Client: The target is a GIY-YIG domain-containing protein from Bacillaceae. The site spans several strands, nearby helices and a largely nonpolar loop.

Target sequence: MIQEFQTPPAHHLYYAIFLLIEKECEVEIGKLGTYSFQRGVYVYVGSAKRNLKKRIERHICIEKKKRWHMDYIRPYGTILKIITYDDSLSECELAGKFIAKGKILVPRMGSSDCKCPSHFIYLGTPALPLTDEYIKSFNYK

Starting nanobody: QLQLVESGGGLVQAGGSMRLSCAASRNINNAVVGWHRQAPGKQRELVAKILGGSTYYADSVKGRFTISRDNTKNTVYLQMNSLKVEDTAVYYCAAYDFEGGEEYWGQGTQVTVSS

A model of the two together, with the target as the first chain:
Amino acid sequence: MIQEFQTPPAHHLYYAIFLLIEKECEVEIGKLGTYSFQRGVYVYVGSAKRNLKKRIERHICIEKKKRWHMDYIRPYGTILKIITYDDSLSECELAGKFIAKGKILVPRMGSSDCKCPSHFIYLGTPALPLTDEYIKSFNYK
Amino acid sequence: QLQLVESGGGLVQAGGSMRLSCAASRNINNAVVGWHRQAPGKQRELVAKILGGSTYYADSVKGRFTISRDNTKNTVYLQMNSLKVEDTAVYYCAAYDFEGGEEYWGQGTQVTVSS
């Protein structure tokens, strides 16, 4: 179900989607194979040069024809937060910031068009409870 | 990387009010910020949390406490009204910063409610 969202600034090209996986799961990620996902917070980094809002709305939706690696994991998690970015960093530079702090469980997930090791990064399990009650707002940078 | 500093605690009589502040060392617009408390001999418990315009309160404080934020000061507040002796605890500010992908905790501030 699509929660509350707003139109991102027109000049924004990149996004980070924070997904909470509450129960350990095994998921086939397209042609990349089957991977185990720990419970915790993950971030998916992507871009859209045209119609960023529609791309984000598609990622929020669970029932859809699968096109992106994110689509395969989406049913197993709850979106906590979406952040959009202007072009001051490239998509790979943005992913790199999260890679530096996190862990890659699925090599090349979401990064087939670039040389990044992955655009889907495990960020750990914080002690502060994060619930889907918080998905009602987006912040834009 | 992100530092959180609580202030505003102290001694207050039952029925009184007190406002706690949690000052962050940088922008927290994309963070879930929460107040926890720990009374002597008890487990730490979530009191309230805020992300954007969404708030949550523990049943024990609902209607008495209000969490709010001032993004221009990078500060989150906990307004505590109609205080009870049972509210006596060390109050901790915690934040999960989505941009940083990490969780941060303050050092805590003592709130003592006397009868």

Consultant: Every structure and binding outcome here comes from a prediction model, with nothing measured. Numbering runs sequentially along each chain, without an antibody scheme. The parent is the best design so far.

Client: Nanobody Glu103, in CDR3, rests against target Pro126, Ala127 and Leu128, hydrogen bonding to the backbone of the latter two. Does changing glutamate 103 to arginine give a tighter hold?

Consultant: Seemingly not; the predicted grip loosens sharply, and no reliable pose emerges. Arginine probably cannot replace the carboxylate as an acceptor for backbone NH groups.

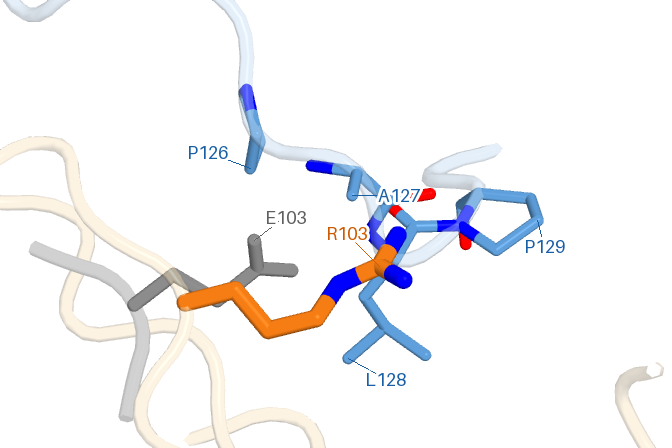
Glutamate 103 (gray) to arginine (orange), overlaid on the parent's pose, with target Pro126, Ala127 and Leu128 (blue). Dashes in these pictures mark polar contacts in a single prediction; the discussion ignores those that don't recur across predictions.

Client: In CDR2, Tyr56 leans on target Tyr134. Is tyrosine 56 to serine an upgrade?

Consultant: No, more of a predicted sidegrade, so the parent stays. Serine only grazes target Asp132, suggesting that the aromatic contact contributes little.

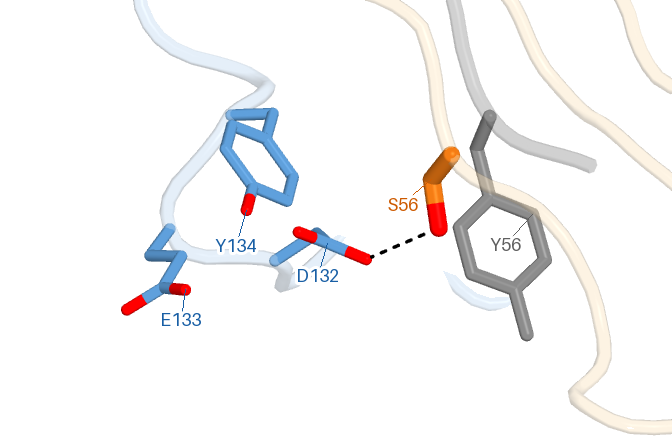
Tyrosine 56 to serine, with target Asp132, Glu133 and Tyr134.

Client: CDR3's Glu99 touches target Ile83 and forms a salt bridge with Lys141. How would glutamate 99 to phenylalanine change the interaction?

Consultant: It would be expected to weaken it greatly. The nanobody has no dependable placement, perhaps because the ring cannot supply glutamate's polar interactions.

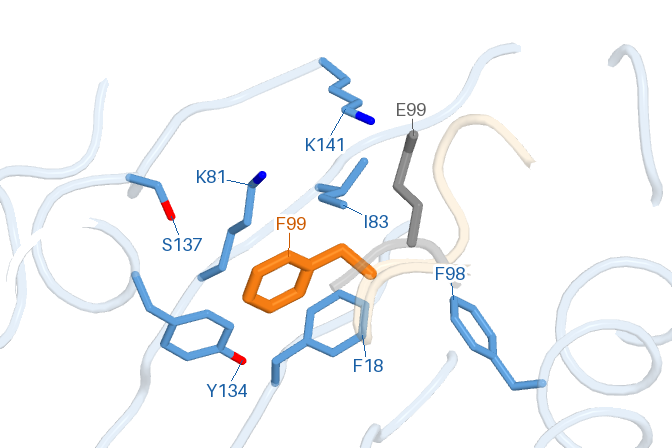
Glutamate 99 to phenylalanine, with target Lys81, Ile83 and Lys141.

Client: The nanobody's Phe98, also in CDR3, nestles against target Phe18, Leu80 and Lys81. Does the phenylalanine 98 to tryptophan variant hold on more tightly?

Consultant: Seemingly not; its modelled grip is far looser and its pose uncertain. The larger ring may not fit this patch.

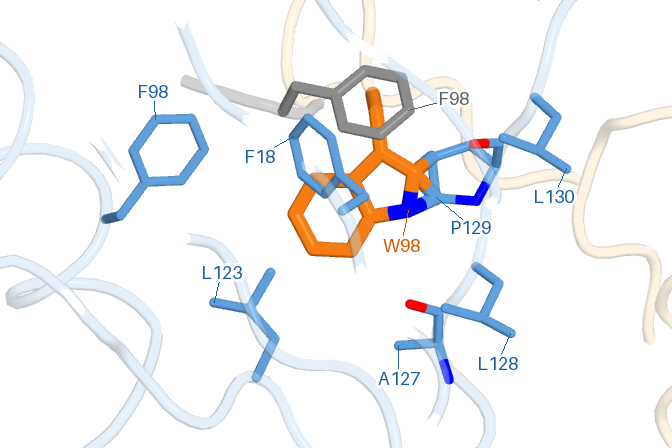
Phenylalanine 98 to tryptophan, with target Phe18, Leu123 and Leu130.

Client: At that same patch, is phenylalanine 98 to proline an upgrade?

Consultant: No, a large predicted downgrade, without a convincing pose. Proline removes the aromatic surface and restricts the backbone, which could distort CDR3.

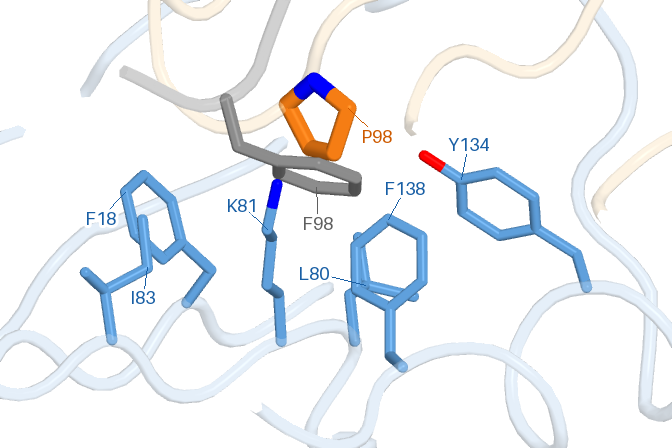
Phenylalanine 98 to proline, with target Phe18, Leu80 and Lys81.

Client: Gly52 in CDR2 just brushes target Ser137. How would glycine 52 to aspartate change the interaction?

Consultant: It would strengthen it, by prediction, and this design becomes the parent. Asp52 forms a salt bridge with target Lys81 and touches Ser137, making a hydrogen bond there. Giving the lysine an oppositely charged partner likely explains the gain.

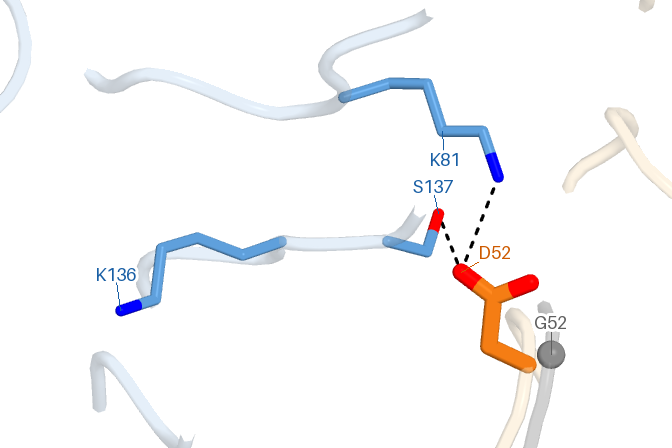
Glycine 52 to aspartate, with target Lys81, Lys136 and Ser137.

Client: Ala94, at the base of CDR3, lightly contacts target Leu128. Does the alanine 94 to lysine variant hold on more tightly?

Consultant: Seemingly not; its computed grip slackens greatly, with no trustworthy placement. A long, charged side chain probably sits badly beside that nonpolar leucine.

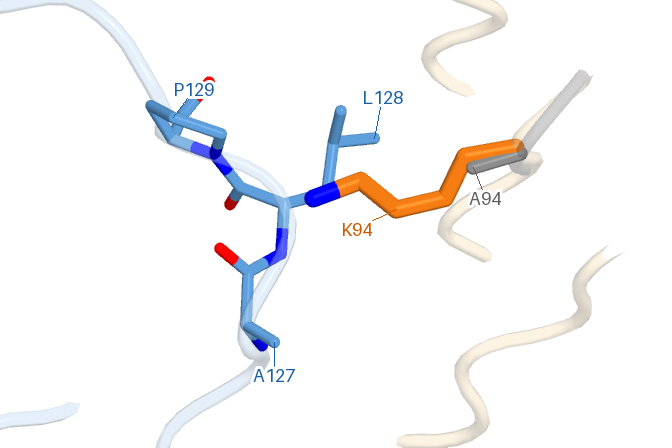
Alanine 94 to lysine, overlaid on the parent's pose, with target Ala127, Leu128 and Pro129.

Client: CDR3's Gly101 scarcely reaches target Leu123. Is glycine 101 to isoleucine an upgrade?

Consultant: No, a steep downgrade in the prediction, which leaves the pose unresolved. A bulky, branched side chain may crowd the target or strain the nanobody's loop.

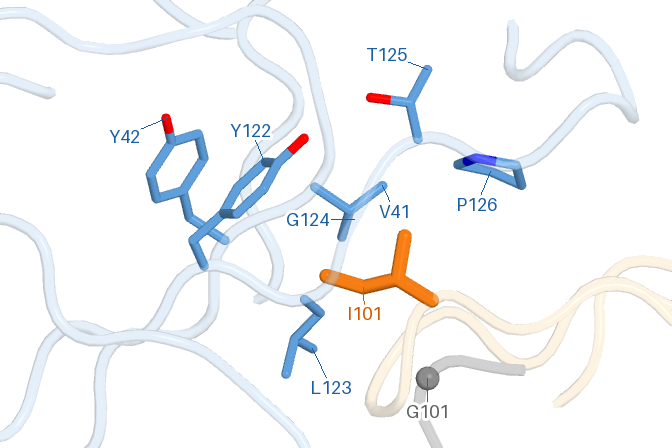
Glycine 101 to isoleucine, overlaid on the parent's pose, with target Val41, Leu123 and Pro126.

Client: Back at the ring touching target Phe18, Leu80 and Lys81, how would phenylalanine 98 to methionine change the interaction?

Consultant: It would weaken predicted binding severely, and no clear pose appears. Hydrophobicity alone seems insufficient, as a flexible chain may pack less well than a rigid ring.

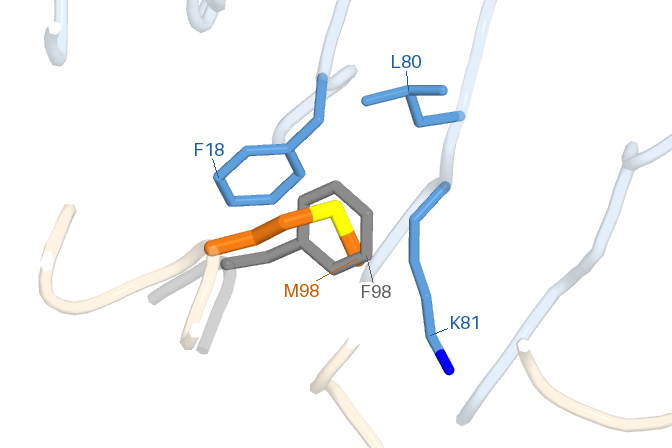
Phenylalanine 98 to methionine, with target Phe18, Leu80 and Lys81.

Client: Against those same three residues, does the phenylalanine 98 to leucine variant hold on more tightly?

Consultant: Seemingly not; its predicted grip stays similar, and the parent keeps phenylalanine. Leucine retains target Phe18 and Lys81 but loses Leu80. Elsewhere, nanobody Asn29 gains a backbone hydrogen bond to target Lys81, while Asp52 loses its bond to target Ser137. These and other shifts may roughly cancel.

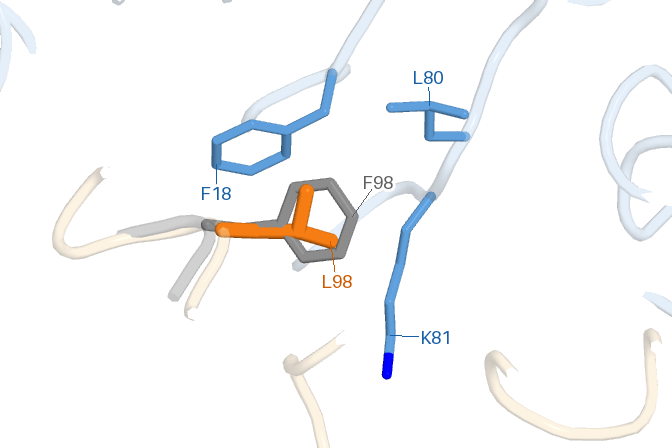
Phenylalanine 98 to leucine, with target Phe18, Leu80 and Lys81.

Client: Lys49 in CDR2 hydrogen bonds to the backbone of target Pro129. Is lysine 49 to aspartate an upgrade?

Consultant: Yes, a predicted upgrade, and it joins Asp52 in the parent. Asp49 lies against target Tyr134 and hydrogen bonds to it. Nanobody His36, Leu51 and Trp105 gain contacts with target Pro129, Tyr134 and Leu128, respectively, while nanobody Val32 leaves Leu128. The shorter side chain may let the surfaces settle closer.

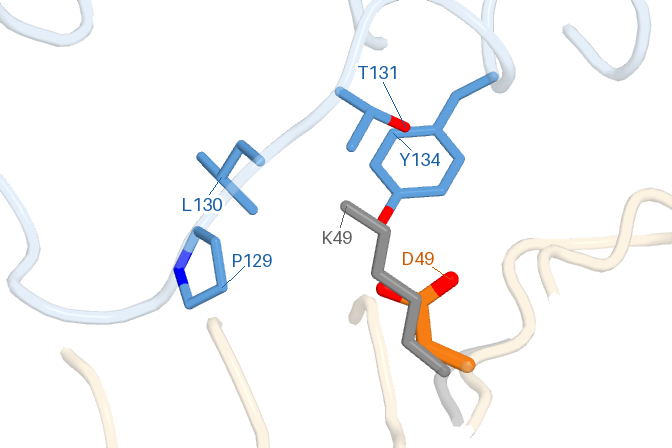
Lysine 49 to aspartate, with target Pro129, Leu130 and Tyr134.

Client: Nanobody Glu99 now touches target Ile83 and hydrogen bonds to Tyr85. How would glutamate 99 to tryptophan change the interaction?

Consultant: It would weaken the modelled interaction greatly. Tryptophan reaches target Tyr85, Leu94 and Lys97 but gives up Ile83 and the hydrogen bond. As with phenylalanine, aromatic bulk apparently cannot replace the carboxylate.

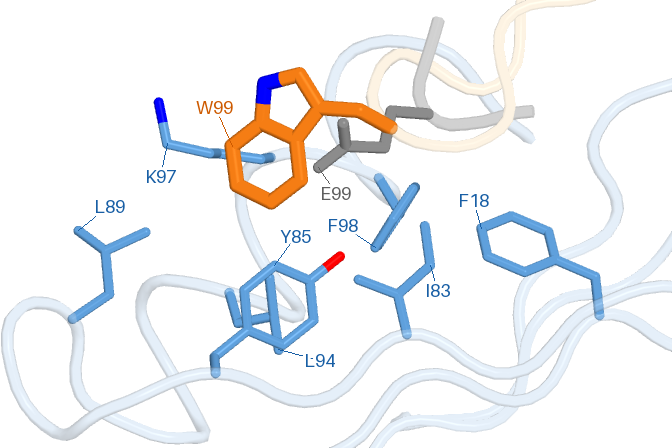
Glutamate 99 to tryptophan, with target Ile83, Tyr85, Leu94 and Lys97.

Client: Nanobody Gly101 still only skims target Leu123. Does the glycine 101 to alanine variant hold on more tightly?

Consultant: Seemingly yes, as computed, and the substitution is carried forward. Alanine settles against Leu123, although nanobody Tyr96 loses contact with target Val41. There appears to be room for a methyl group but not for isoleucine.

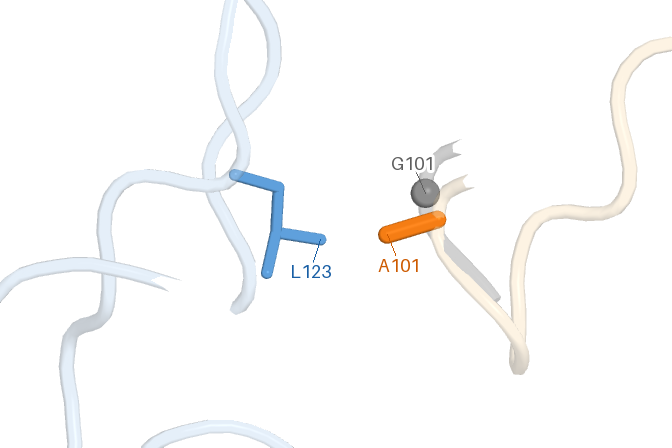
Glycine 101 to alanine, with target Leu123.

Client: Nanobody Asp52 has its salt bridge to target Lys81. Is aspartate 52 to proline an upgrade?

Consultant: No, a major predicted downgrade, with no reliable docking position. Proline removes the charge pair and may also bend CDR2 unfavorably.

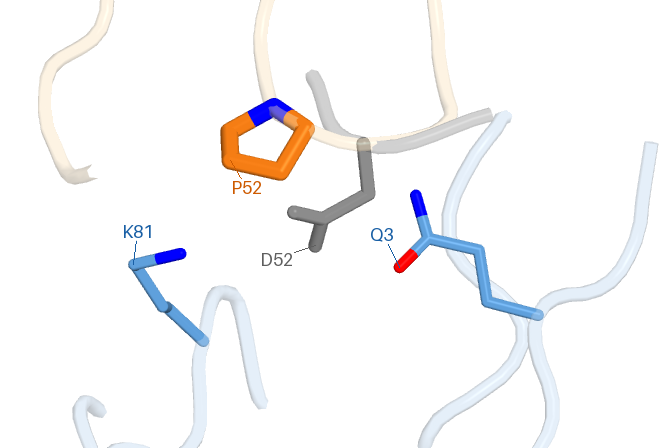
Aspartate 52 to proline, with target Gln3 and Lys81.

Client: Its CDR2 neighbor Gly53 has no lasting contact with the target. How would glycine 53 to serine change the interaction?

Consultant: It likely wouldn't change it, according to the prediction, so glycine stays. Serine finds no steady partner either, which probably explains the tie.

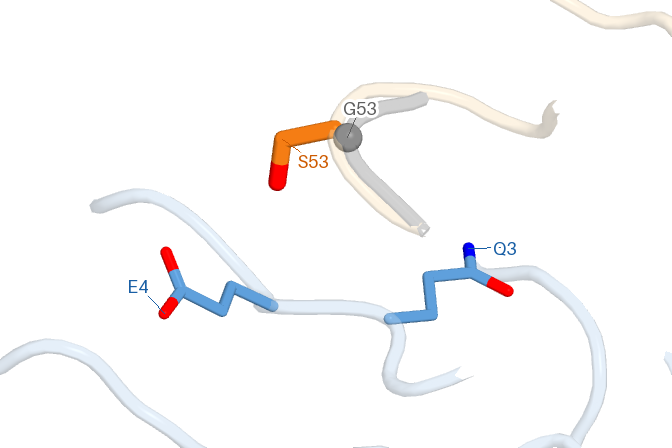
Glycine 53 to serine, with target Gln3 and Glu4.

Client: Nanobody Phe98 still meets target Phe18, Leu80 and Lys81. Does the phenylalanine 98 to histidine variant hold on more tightly?

Consultant: Seemingly not; its expected grip is much looser, and its placement is doubtful. The smaller, more polar ring probably suits this greasy patch poorly.

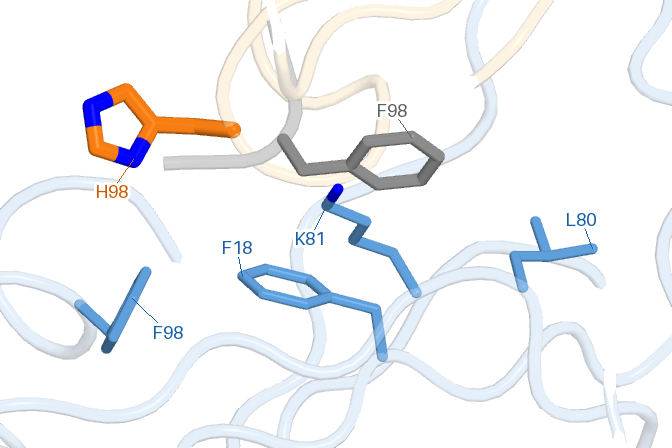
Phenylalanine 98 to histidine, overlaid on the parent's pose, with target Phe18, Leu80 and Lys81.

Client: With that ring's contacts unchanged, but Asp49 and Ala101 now in the parent, is phenylalanine 98 to leucine an upgrade?

Consultant: No, a predicted downgrade. Leucine again keeps target Phe18 and Lys81 and loses Leu80. Despite some new contacts elsewhere, nanobody His36 comes away from target Pro129, and nanobody Glu103 and Trp105 stop packing against target Leu128. The once neutral substitution may now disturb a closer fit along the target's loop.

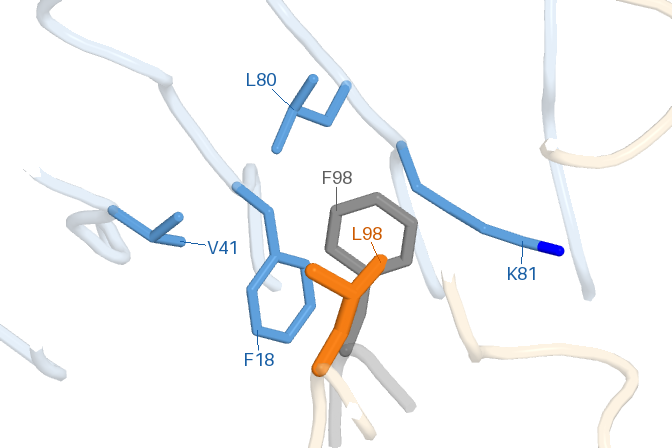
Phenylalanine 98 to leucine, with target Phe18, Val41, Leu80 and Lys81.

Client: Where does that leave the nanobody?

Consultant: The best design combines lysine 49 to aspartate, glycine 52 to aspartate and glycine 101 to alanine. Its predicted binding is far better than the starting design's, and its interface is modelled with confidence.

Its sequence: QLQLVESGGGLVQAGGSMRLSCAASRNINNAVVGWHRQAPGKQRELVADILDGSTYYADSVKGRFTISRDNTKNTVYLQMNSLKVEDTAVYYCAAYDFEGAEEYWGQGTQVTVSS

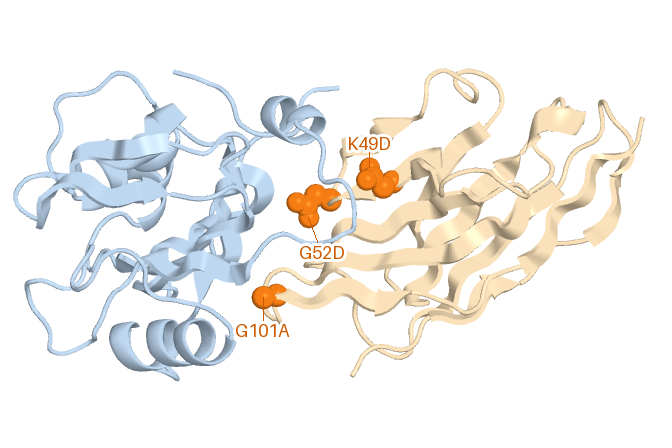
The whole final complex, with the target pale blue, the nanobody pale orange and the substituted side chains as orange spheres.

Client: What does this target want from a binder?

Consultant: Along the target's loop from Pro126 to Leu130, the predictions favor glutamate at nanobody position 103 to bond with the backbone, surrounded by packing from nanobody His36, Leu46, Tyr96 and Trp105. Small nonpolar alanines suit positions 94 and 101, facing target Leu128 and Leu123.

On the strands, they favor phenylalanine at nanobody position 98 against target Phe18, Leu80 and Lys81, glutamate at 99 by target Ile83 and Tyr85, and aspartate at 52 paired with target Lys81. Aspartate also beats lysine at 49, though its bond to target Tyr134 does not persist in the final model, so the benefit may be indirect. Nanobody positions 53 and 56 accept serine without gain.

The predictions argue against positive charge at nanobody positions 94 and 103, aromatics at 99, isoleucine's bulk at 101 and proline at 52. At 98, only leucine among the replacements tried is ever tolerated, and even that depends on the rest of the design.